# Substitutions in a minibinder against a Chloroflexota SpoVT-AbrB domain protein

The target was a SpoVT-AbrB domain-containing protein from Chloroflexota, possibly just one domain of it. Its site combined strands with a neighbouring helical stretch. All structures were predicted, and every binding outcome was computed from them rather than measured.

Target sequence: MPQLEKGGKWVFGWSIVGVGGEIAIPPAAFSEYGFRVGSEVLFLRGSRRSGGLIIGLPERLAQSKISLQSRVIEQGCIEAGGRIKIPEIAGVNPGSRLLVVRGSRLALSFLAYGPIVEIAQNHPEIEIFV

Starting binder, 76 residues: QHYTFAELIRRARRLLRRFRRSPRFHRIFSRMLRRFERRGRRRGGRGLSPEELQRMAAFVRFMARLGREAEREAQQ

Computed backbone of the complex, before any changes:
């Protein structure tokens, strides 16, 4: 289900945070953002409007014009199966359901709340990744 | 654009010294640097693969940008 509204964000699916704090990156997003098993990534703080977090490759984030000082909160490494452990400082609890969307073209967004999350809750056909 | 592992390590350590008064910079990037150093040693002394060197080079470029941003913000 790529777009829920015309002109809206591309939705890759839901990711459920596991008991160990791990999430799966949806395969389509994994491919689009150039992730590989073993990739070093950066976690960025989610927006005030949507919470959650953002994950990106350093080389892609280096191309952005946004300030990185206040947004980068931690780094991580993509593990087998396209999974990654969310840092505790991100404040995302196990069991949380995050909507995975194309945020900036440079980094992948995992949204906790907000308008698109509310819309997505009415679309049971959206794939859920565990 | 062909950096050796030794060149990248020297450059990363120079950045850590340069930005030694930024705990956030050190917290984020010292861990990354230690991980790259361990990977280099584990490959039986062969060092990092070309792909790993490319990722490390991207990391070092990102460290430099983050440090410069931290300096600009501290001077305001």
């Amino acid at each position: 289900m790529p777009q829920l509204e015309k002109g809206g964000k591309w939705v890759f699916g839901w990711s459920i945070v596991g008991v160990g704090g791990e999430i799966a990156i949806p395969p389509a997003a994994f491919s689009e953002y150039g992730f590989r098993v073993g990739s070093e990534v950066l976690f960025l703080r989610g927006s005030r409007r949507s919470g959650g977090l953002i994950i990106g490759l350093p080389e892609r984030l280096a191309q952005s014009k946004i300030s990185l000082q206040s947004r980068v909160i931690e780094q991580g490494c993509i593990e087998a199966g396209g999974r990654i452990k969310i840092p505790e400082i991100a404040g995302v609890n196990p069991g949380s359901r995050l909507l995975v969307v194309r945020g900036s073209r440079l980094a992948l967004s995992f949204l906790a709340y907000g308008p698109i999350v509310e819309i997505a809750q009415n679309h049971p056909e959206i794939e859920i990744f565990v | 654009q062909h950096y050796t592992f030794a060149e990248l390590i020297r450059r990363a350590r120079r950045l850590l010294r340069r930005f030694r008064r930024s705990p956030r910079f050190h917290r984020i990037f010292s861990r990354m640097l230690r991980r790259f150093e361990r990977r280099g040693r584990r490959r039986g002394g062969r060092g990092l693969s070309p792909e790993e060197l490319q990722r490390m080079a991207a990391f070092v470029r990102f460290m430099a940008r983050l440090g410069r941003e931290a300096e600009r913000e501290a001077q305001q």

Helix 2 of the binder lay along the target's strands, near Glu40, Leu42, Glu74 and Gln75. Helix 3 faced the target's stretch from Pro58 to Gln69. Each variant was made from, and compared with, the best design so far, initially the starting binder. All substitutions were in the binder.

(1) Arg35 was changed to Phe, Phe59 to Met and Glu69 to Arg. Arg35 had formed a salt bridge with target Glu40 and contacted Gln75 and Cys77. Phe59 had grazed target Pro58, and Glu69 had hydrogen-bonded to the target backbone at Leu68 and Gln69. Predicted affinity was lower, and the variant could not be placed reliably. Lost polar bonds may have contributed.

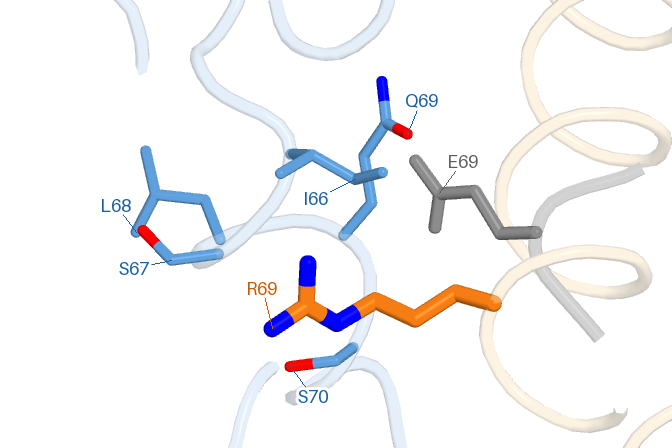
Glu69 to Arg near target Leu68 and Gln69, with the old side chain gray, the new one orange and target residues blue. Here and below, any dashes link polar atoms that lie close in one sampled model; only those that persist from model to model count as bonds in the text.

(2) This variant combined Met32 to Thr, Phe62 to Trp and Arg65 to Tyr. Met32 and Phe62 had both rested on target Leu42, while Arg65 had hydrogen-bonded to the target backbone at Leu61, Ala62, Ser64 and Ile66. Computed binding went down sharply, leaving the pose uncertain. Shortening one side chain while introducing bulky rings may have spoiled the fit.

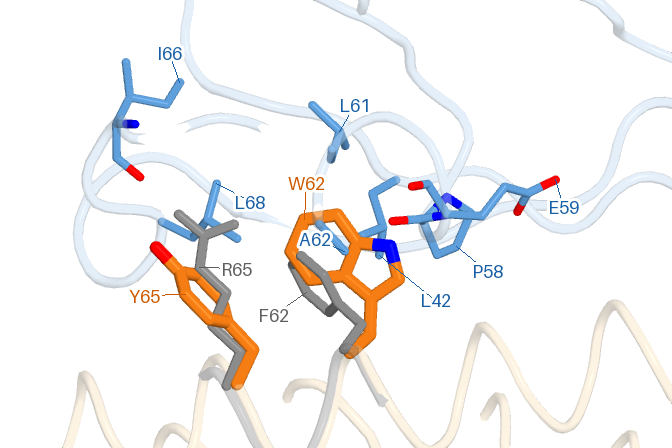
Phe62 to Trp and Arg65 to Tyr, overlaid on the earlier pose near target Leu42, Pro58 and Leu61.

(3) Arg24 became Ser, Ile28 became Gln and Glu73 became Arg. Arg24 had bonded to the backbone of target Gln69 and Val72, Ile28 had brushed target Val72 and Gln75, and Glu73 had hydrogen-bonded to target Ser67. The variant ranked far worse and gave no dependable pose. Serine was probably too short to replace arginine, although any of the substitutions could have mattered.

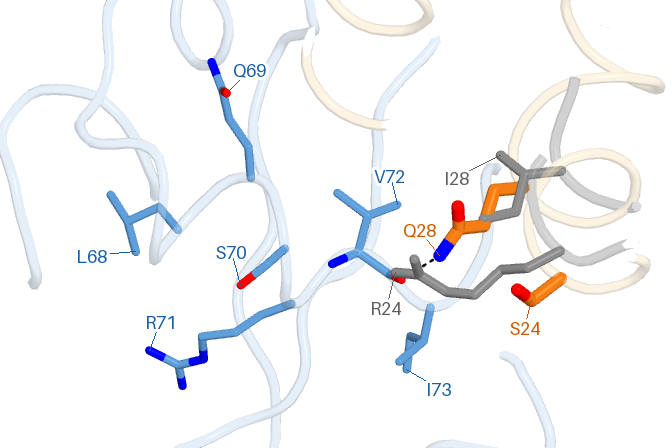
Arg24 to Ser and Ile28 to Gln near target Gln69, Val72 and Ile73.

(4) Arg24 to Asp was paired with Arg35 to Tyr, replacing the partners of the target's Gln69 and Val72 backbone and of its Glu40. The pair was predicted to destabilize the complex greatly, and no trustworthy arrangement emerged. Aspartate cannot normally donate hydrogen bonds to backbone carbonyls, and tyrosine cannot form a salt bridge, so either loss was a plausible cause.

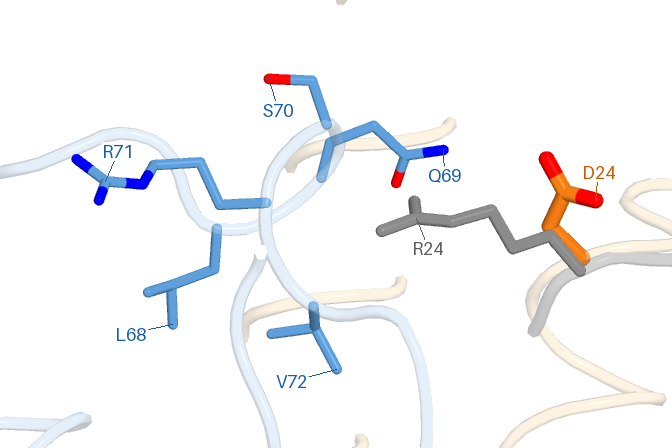
Arg24 to Asp, overlaid on the earlier pose near target Gln69 and Val72.

(5) The substitutions were Arg24 to Asn, Arg35 to Tyr and Phe62 to His. The arginines had made the polar contacts just described, and Phe62 had nestled against target Leu42, Pro58 and Leu68. Predicted affinity was much lower, with the binder's position unresolved. A polar ring on this hydrophobic patch may have compounded the loss of the arginines.

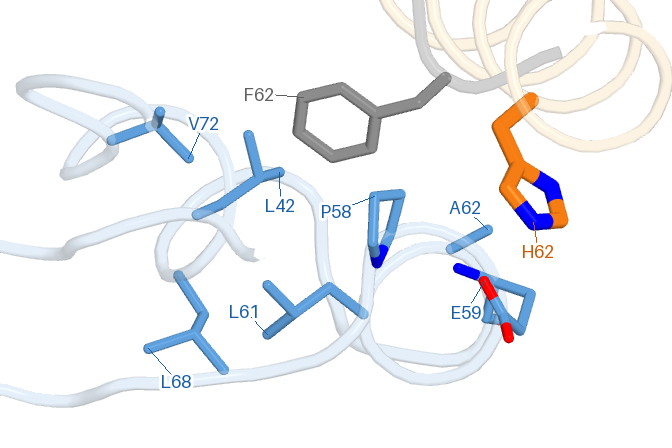
Phe62 to His near target Leu42, Pro58 and Leu68.

(6) Arg65, which had bonded to the target backbone between Leu61 and Ile66 and touched Leu68, was changed to Lys alone. Computed binding went up, and this became the best design so far. Lys65 touched target Ala62 and kept a backbone bond to Ser64. Binder Ile28 settled against target Glu74 and Gln75, and Phe62 reached target Leu61, while Arg24 and Glu73 eased away from target Gln69. The smaller charged tip may have let both helices seat better, despite the lost hydrogen bonds.

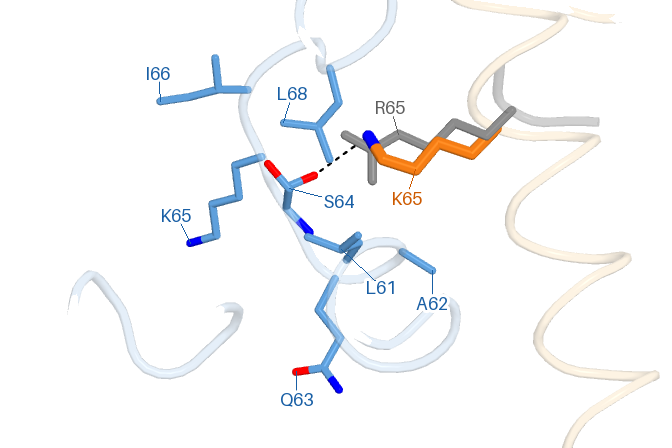
Arg65 to Lys near target Leu61, Ala62 and Ser64.

(7) Arg24, still bonded to the backbone of target Gln69 and Val72, was replaced by Gln. This was predicted to be strongly deleterious, and the complex could not be modelled with confidence. As with Ser, Asp and Asn, the replacement lacked arginine's reach and positive charge, suggesting that one or both mattered.

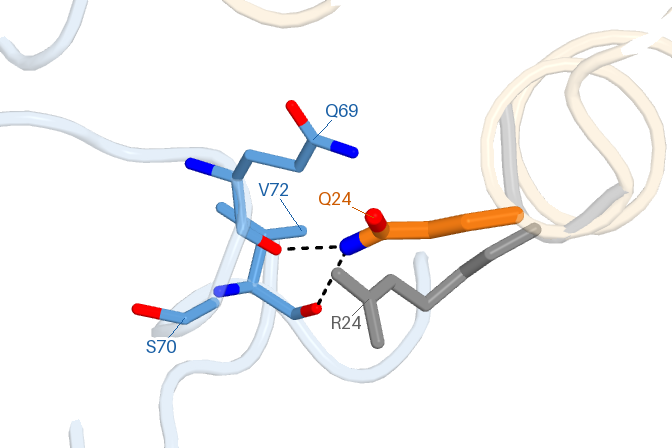
Arg24 to Gln near target Gln69, Ser70 and Val72.

(8) Arg27 to Asn altered a residue that had formed a salt bridge with target Glu74. The variant ranked far worse, without a reliable binding mode. A short, neutral amide presumably could not replace the charge pair, and asparagine also suits helices poorly.

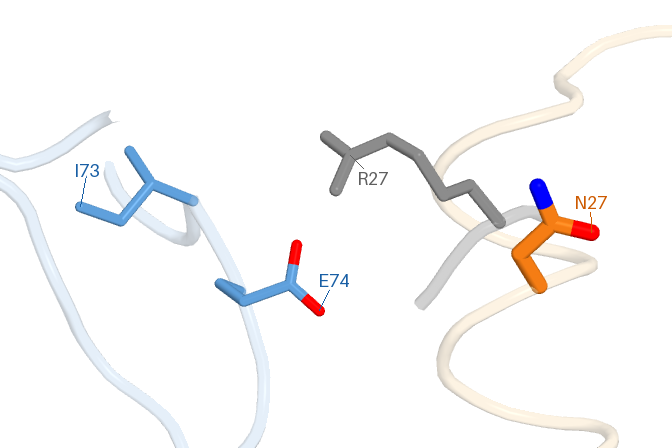
Arg27 to Asn near target Ile73 and Glu74.

(9) Ile28 became Val, Arg31 became Lys and Gln54 became Arg. Ile28 and Arg31 had both contacted target Glu74 and Gln75, with Arg31 forming a salt bridge to the former. Gln54 had no persistent partner. Computed binding fell steeply and the pose was indeterminate, leaving no contacts to explain the drop.

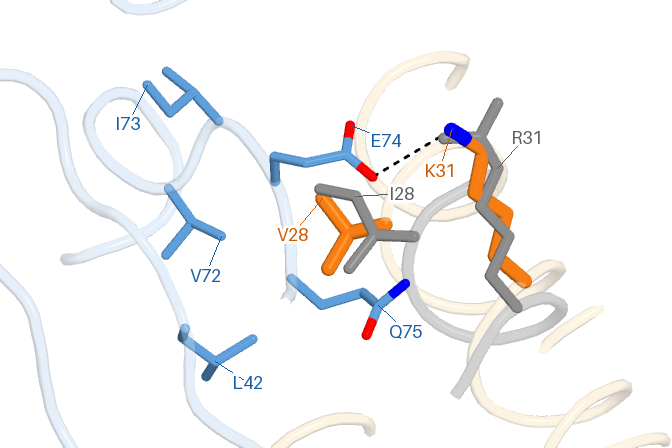
Ile28 to Val and Arg31 to Lys near target Glu74 and Gln75.

(10) Arg55 was changed to Gln, Ala58 to Gly and Phe59 to Met. Arg55 had sat near the similarly charged target Arg36, Ala58 had leaned on target Glu59, and Phe59 had skimmed target Pro58. The set was predicted to stabilize the complex greatly and was carried forward. The new residues touched the target only lightly, but binder Glu51 gained a salt bridge to target Arg36, and Phe62 reached target Val72. Relief of charge repulsion and a closer approach at Gly58 were plausible reasons, though neither was isolated.

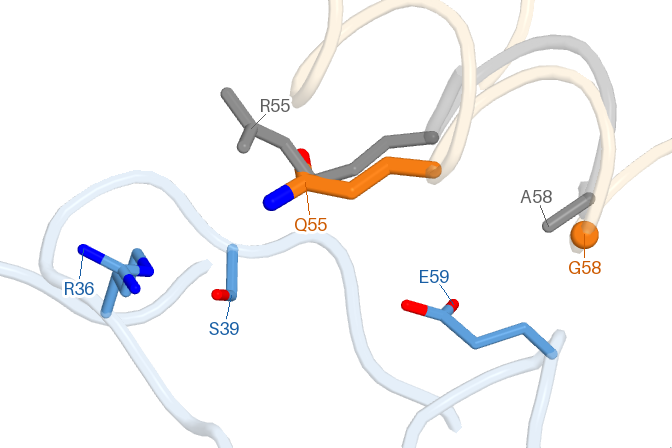
Ala58 to Gly and Arg55 to Gln near target Arg36 and Glu59.

(11) Ile28 to Val accompanied Phe62 to Leu. Ile28 had lain against target Glu74 and Gln75, and Phe62 against target Leu42, Pro58, Leu61, Ala62, Leu68 and Val72. Predicted affinity was higher, and both substitutions were kept. Val28 retained its partners, while Leu62 met target Leu61, Ala62 and Gln69. Binder Phe29 now reached target Leu42, and Met32 reached target Val41. Smaller hydrophobic side chains may have allowed helix 2 to settle closer, even though Arg24 moved near target Arg45.

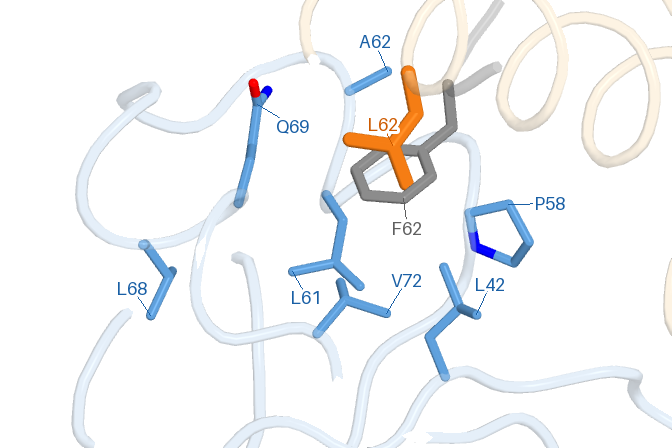
Phe62 to Leu near target Leu42, Leu61, Ala62 and Gln69.

(12) Leu62 became Asn and Lys65 became Val. Leu62 had covered target Leu61 and Ala62, and Lys65 had bonded to the target backbone at Ala62 and Ser64. The variant ranked far worse and could not be positioned with any certainty. Putting a polar group on a hydrophobic surface and removing a hydrogen-bond donor were both likely costs.

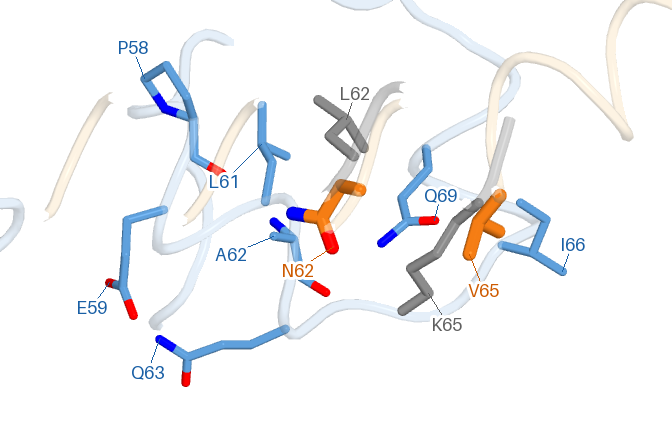
Leu62 to Asn and Lys65 to Val, overlaid on the earlier pose near target Leu61, Ala62 and Gln69.

(13) Arg31 to Lys was combined with Gly40 to Ala. Arg31 had engaged target Glu74 and Gln75, whereas Gly40 had no steady partner. Computed binding went down. Lys31 preserved the salt bridge and Ala40 stayed clear of the target, but binder Phe25 lost target Val72 and Val28 lost target Gln75. Helix 2 may have shifted, though the cause was unclear.

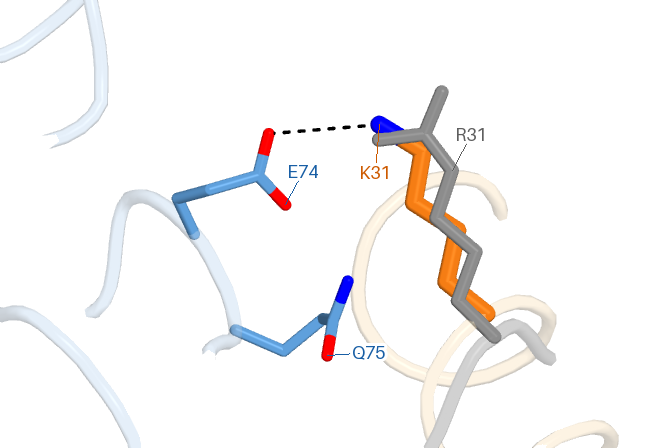
Arg31 to Lys near target Glu74 and Gln75.

(14) Arg11, in helix 1 and without a stable target contact, became Glu, and Gln54, resting on target Glu59, became Arg. The pair was predicted to be neutral and was not kept. Glu11 found no partner, and Arg54 only grazed target Glu59. Binder Arg27 gained a backbone bond to target Ile73 while Glu51 lost target Arg36, changes that may have offset each other.

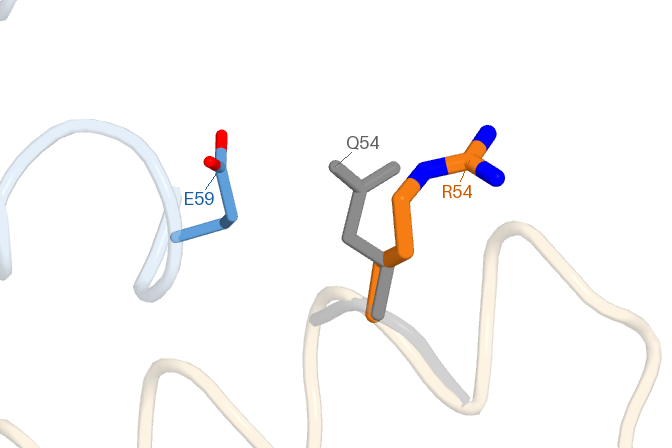
Gln54 to Arg beside target Glu59.

(15) Phe25 was changed to Leu, Arg39 to Thr and Glu51 to Gln. Phe25 had touched target Val72. Arg39 had bonded to the target's Gly38 backbone and paired with Glu40, and Glu51 had paired with target Arg36. Predicted affinity was lower. Leu25 reached target Gln69 as well as Val72, but Thr39 lost contact, and Gln51 touched target Arg36 without a salt bridge. Weaker charge pairing was a likely contributor.

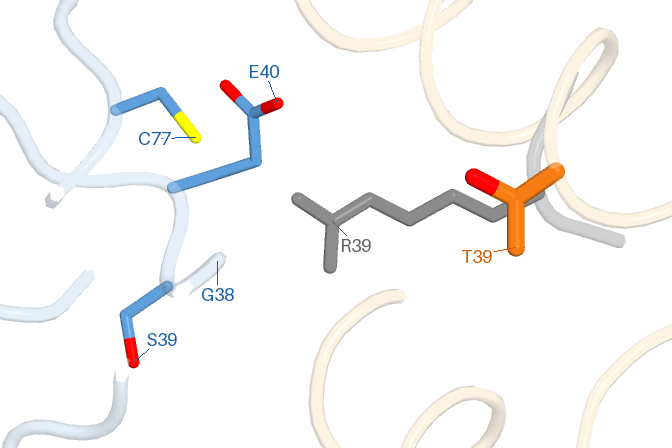
Arg39 to Thr near target Gly38 and Glu40.

(16) This variant carried Glu51 to Phe, Gly58 to Ile and Leu66 to Ala. Glu51 had paired with target Arg36, Gly58 had lain close to target Pro58, Glu59 and Ala62, and Leu66 had touched target Gln69 and Ser70. The set was predicted to be highly deleterious, and no credible pose resulted. Isoleucine may have crowded the target, while alanine probably gave up useful packing.

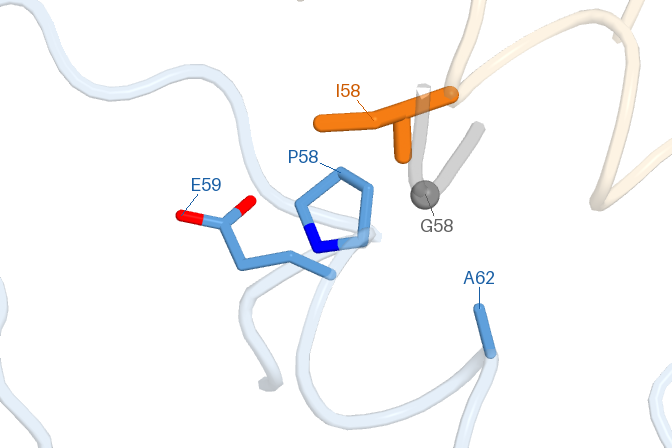
Gly58 to Ile near target Pro58, Glu59 and Ala62.

(17) Phe36 became Leu, Gln54 became Trp and Glu69 became Gly. They had touched target Glu40, Glu59 and Ile66, respectively. Computed binding dropped substantially. Leu36 and Trp54 kept those partners, but Gly69 had none, and binder Phe25 and Val28 lost contacts with target Val72, Glu74 and Gln75. Glycine may have loosened helix 3, although its effect was not isolated.

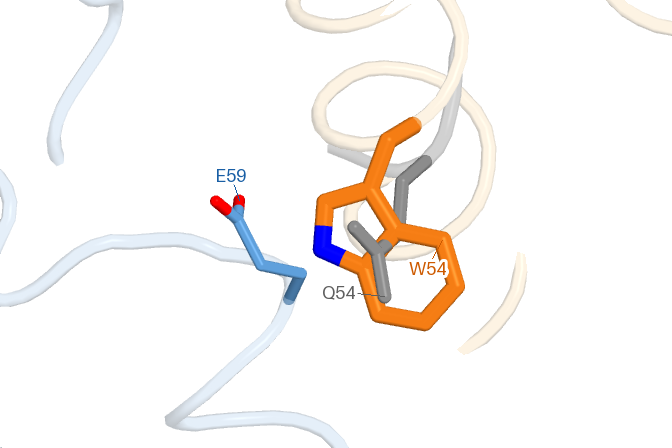
Gln54 to Trp beside target Glu59.

(18) Gln54, against target Glu59, was changed to Arg alone. The variant ranked about the same and was not kept. Arg54 again formed no salt bridge, and binder Glu51 again lost its own with target Arg36. That pairing thus appeared dispensable here, and Arg54 alone seemed unlikely to explain variant 9.

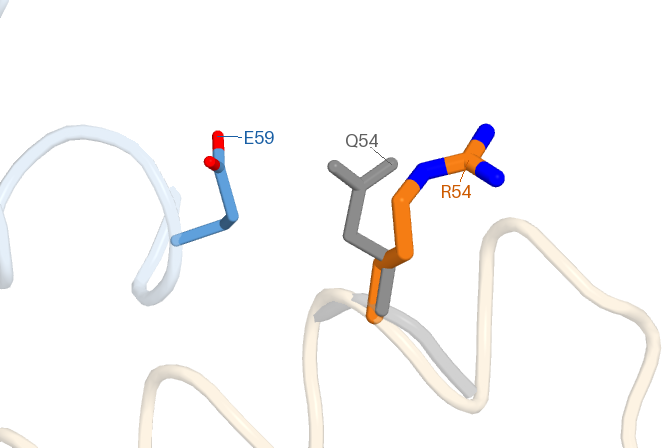
Gln54 to Arg, as a single substitution, beside target Glu59.

(19) Arg61, which had formed a salt bridge with target Glu59, was replaced by Ala. This was predicted to destabilize the complex severely. Ala61 merely brushed target Ala62, and binder Phe25, Met32 and Arg39 also lost contacts. The salt bridge may therefore have helped position the whole binder.

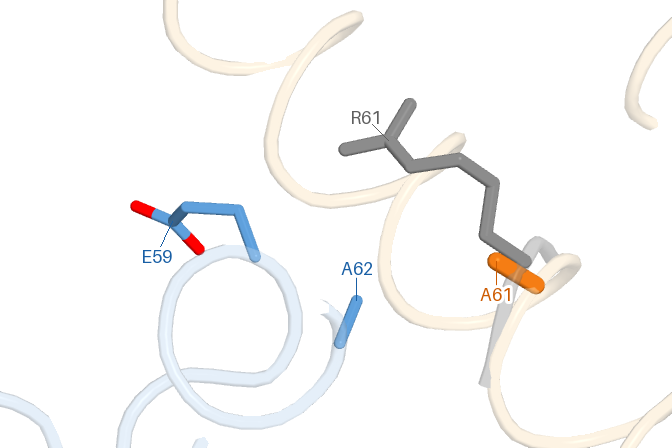
Arg61 to Ala near target Glu59 and Ala62.

The best design overall was variant 11, which carried Ile28 to Val, Arg55 to Gln, Ala58 to Gly, Phe59 to Met, Phe62 to Leu and Arg65 to Lys. Its interface was confidently modelled, and its predicted affinity was much higher than that of the starting binder.

Final binder: QHYTFAELIRRARRLLRRFRRSPRFHRVFSRMLRRFERRGRRRGGRGLSPEELQQMAGMVRLMAKLGREAEREAQQ

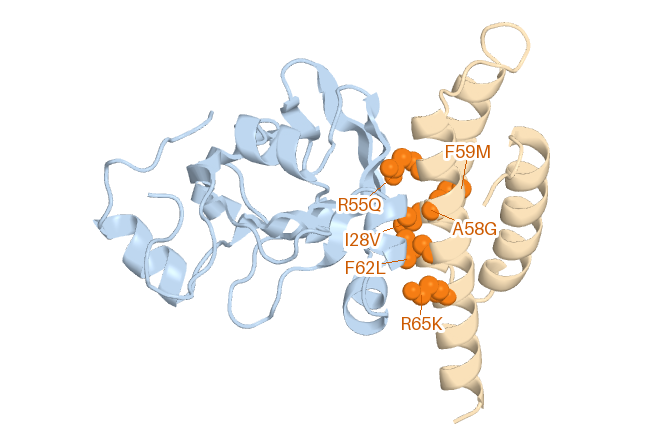
The final complex, with the target pale blue, the binder pale orange and side chains that differ from the start as orange spheres.

The predictions favored long, positively charged binder side chains facing the target's glutamates: Arg27 and Arg31 at Glu74, Arg35 and Arg39 at Glu40, and Arg61 at Glu59. Single substitutions supported Arg27 and Arg61 most directly. Arg24 also seemed to be needed, although its final contacts did not explain why. Against the target backbone at Ala62 and Ser64, binder position 65 favored Lys over Arg.

Between these polar anchors, the predictions favored hydrophobic binder residues: Phe25 on target Val72, Phe29 and Met32 on target Leu42, and compact Val28 and Leu62. Combined substitutions suggested keeping binder position 58 tiny and position 55 uncharged, whereas position 54 accepted Gln or Arg. They also suggested avoiding positive charge beside target Arg36, polar or oversized residues at binder position 62, and short or aromatic replacements for the anchoring arginines.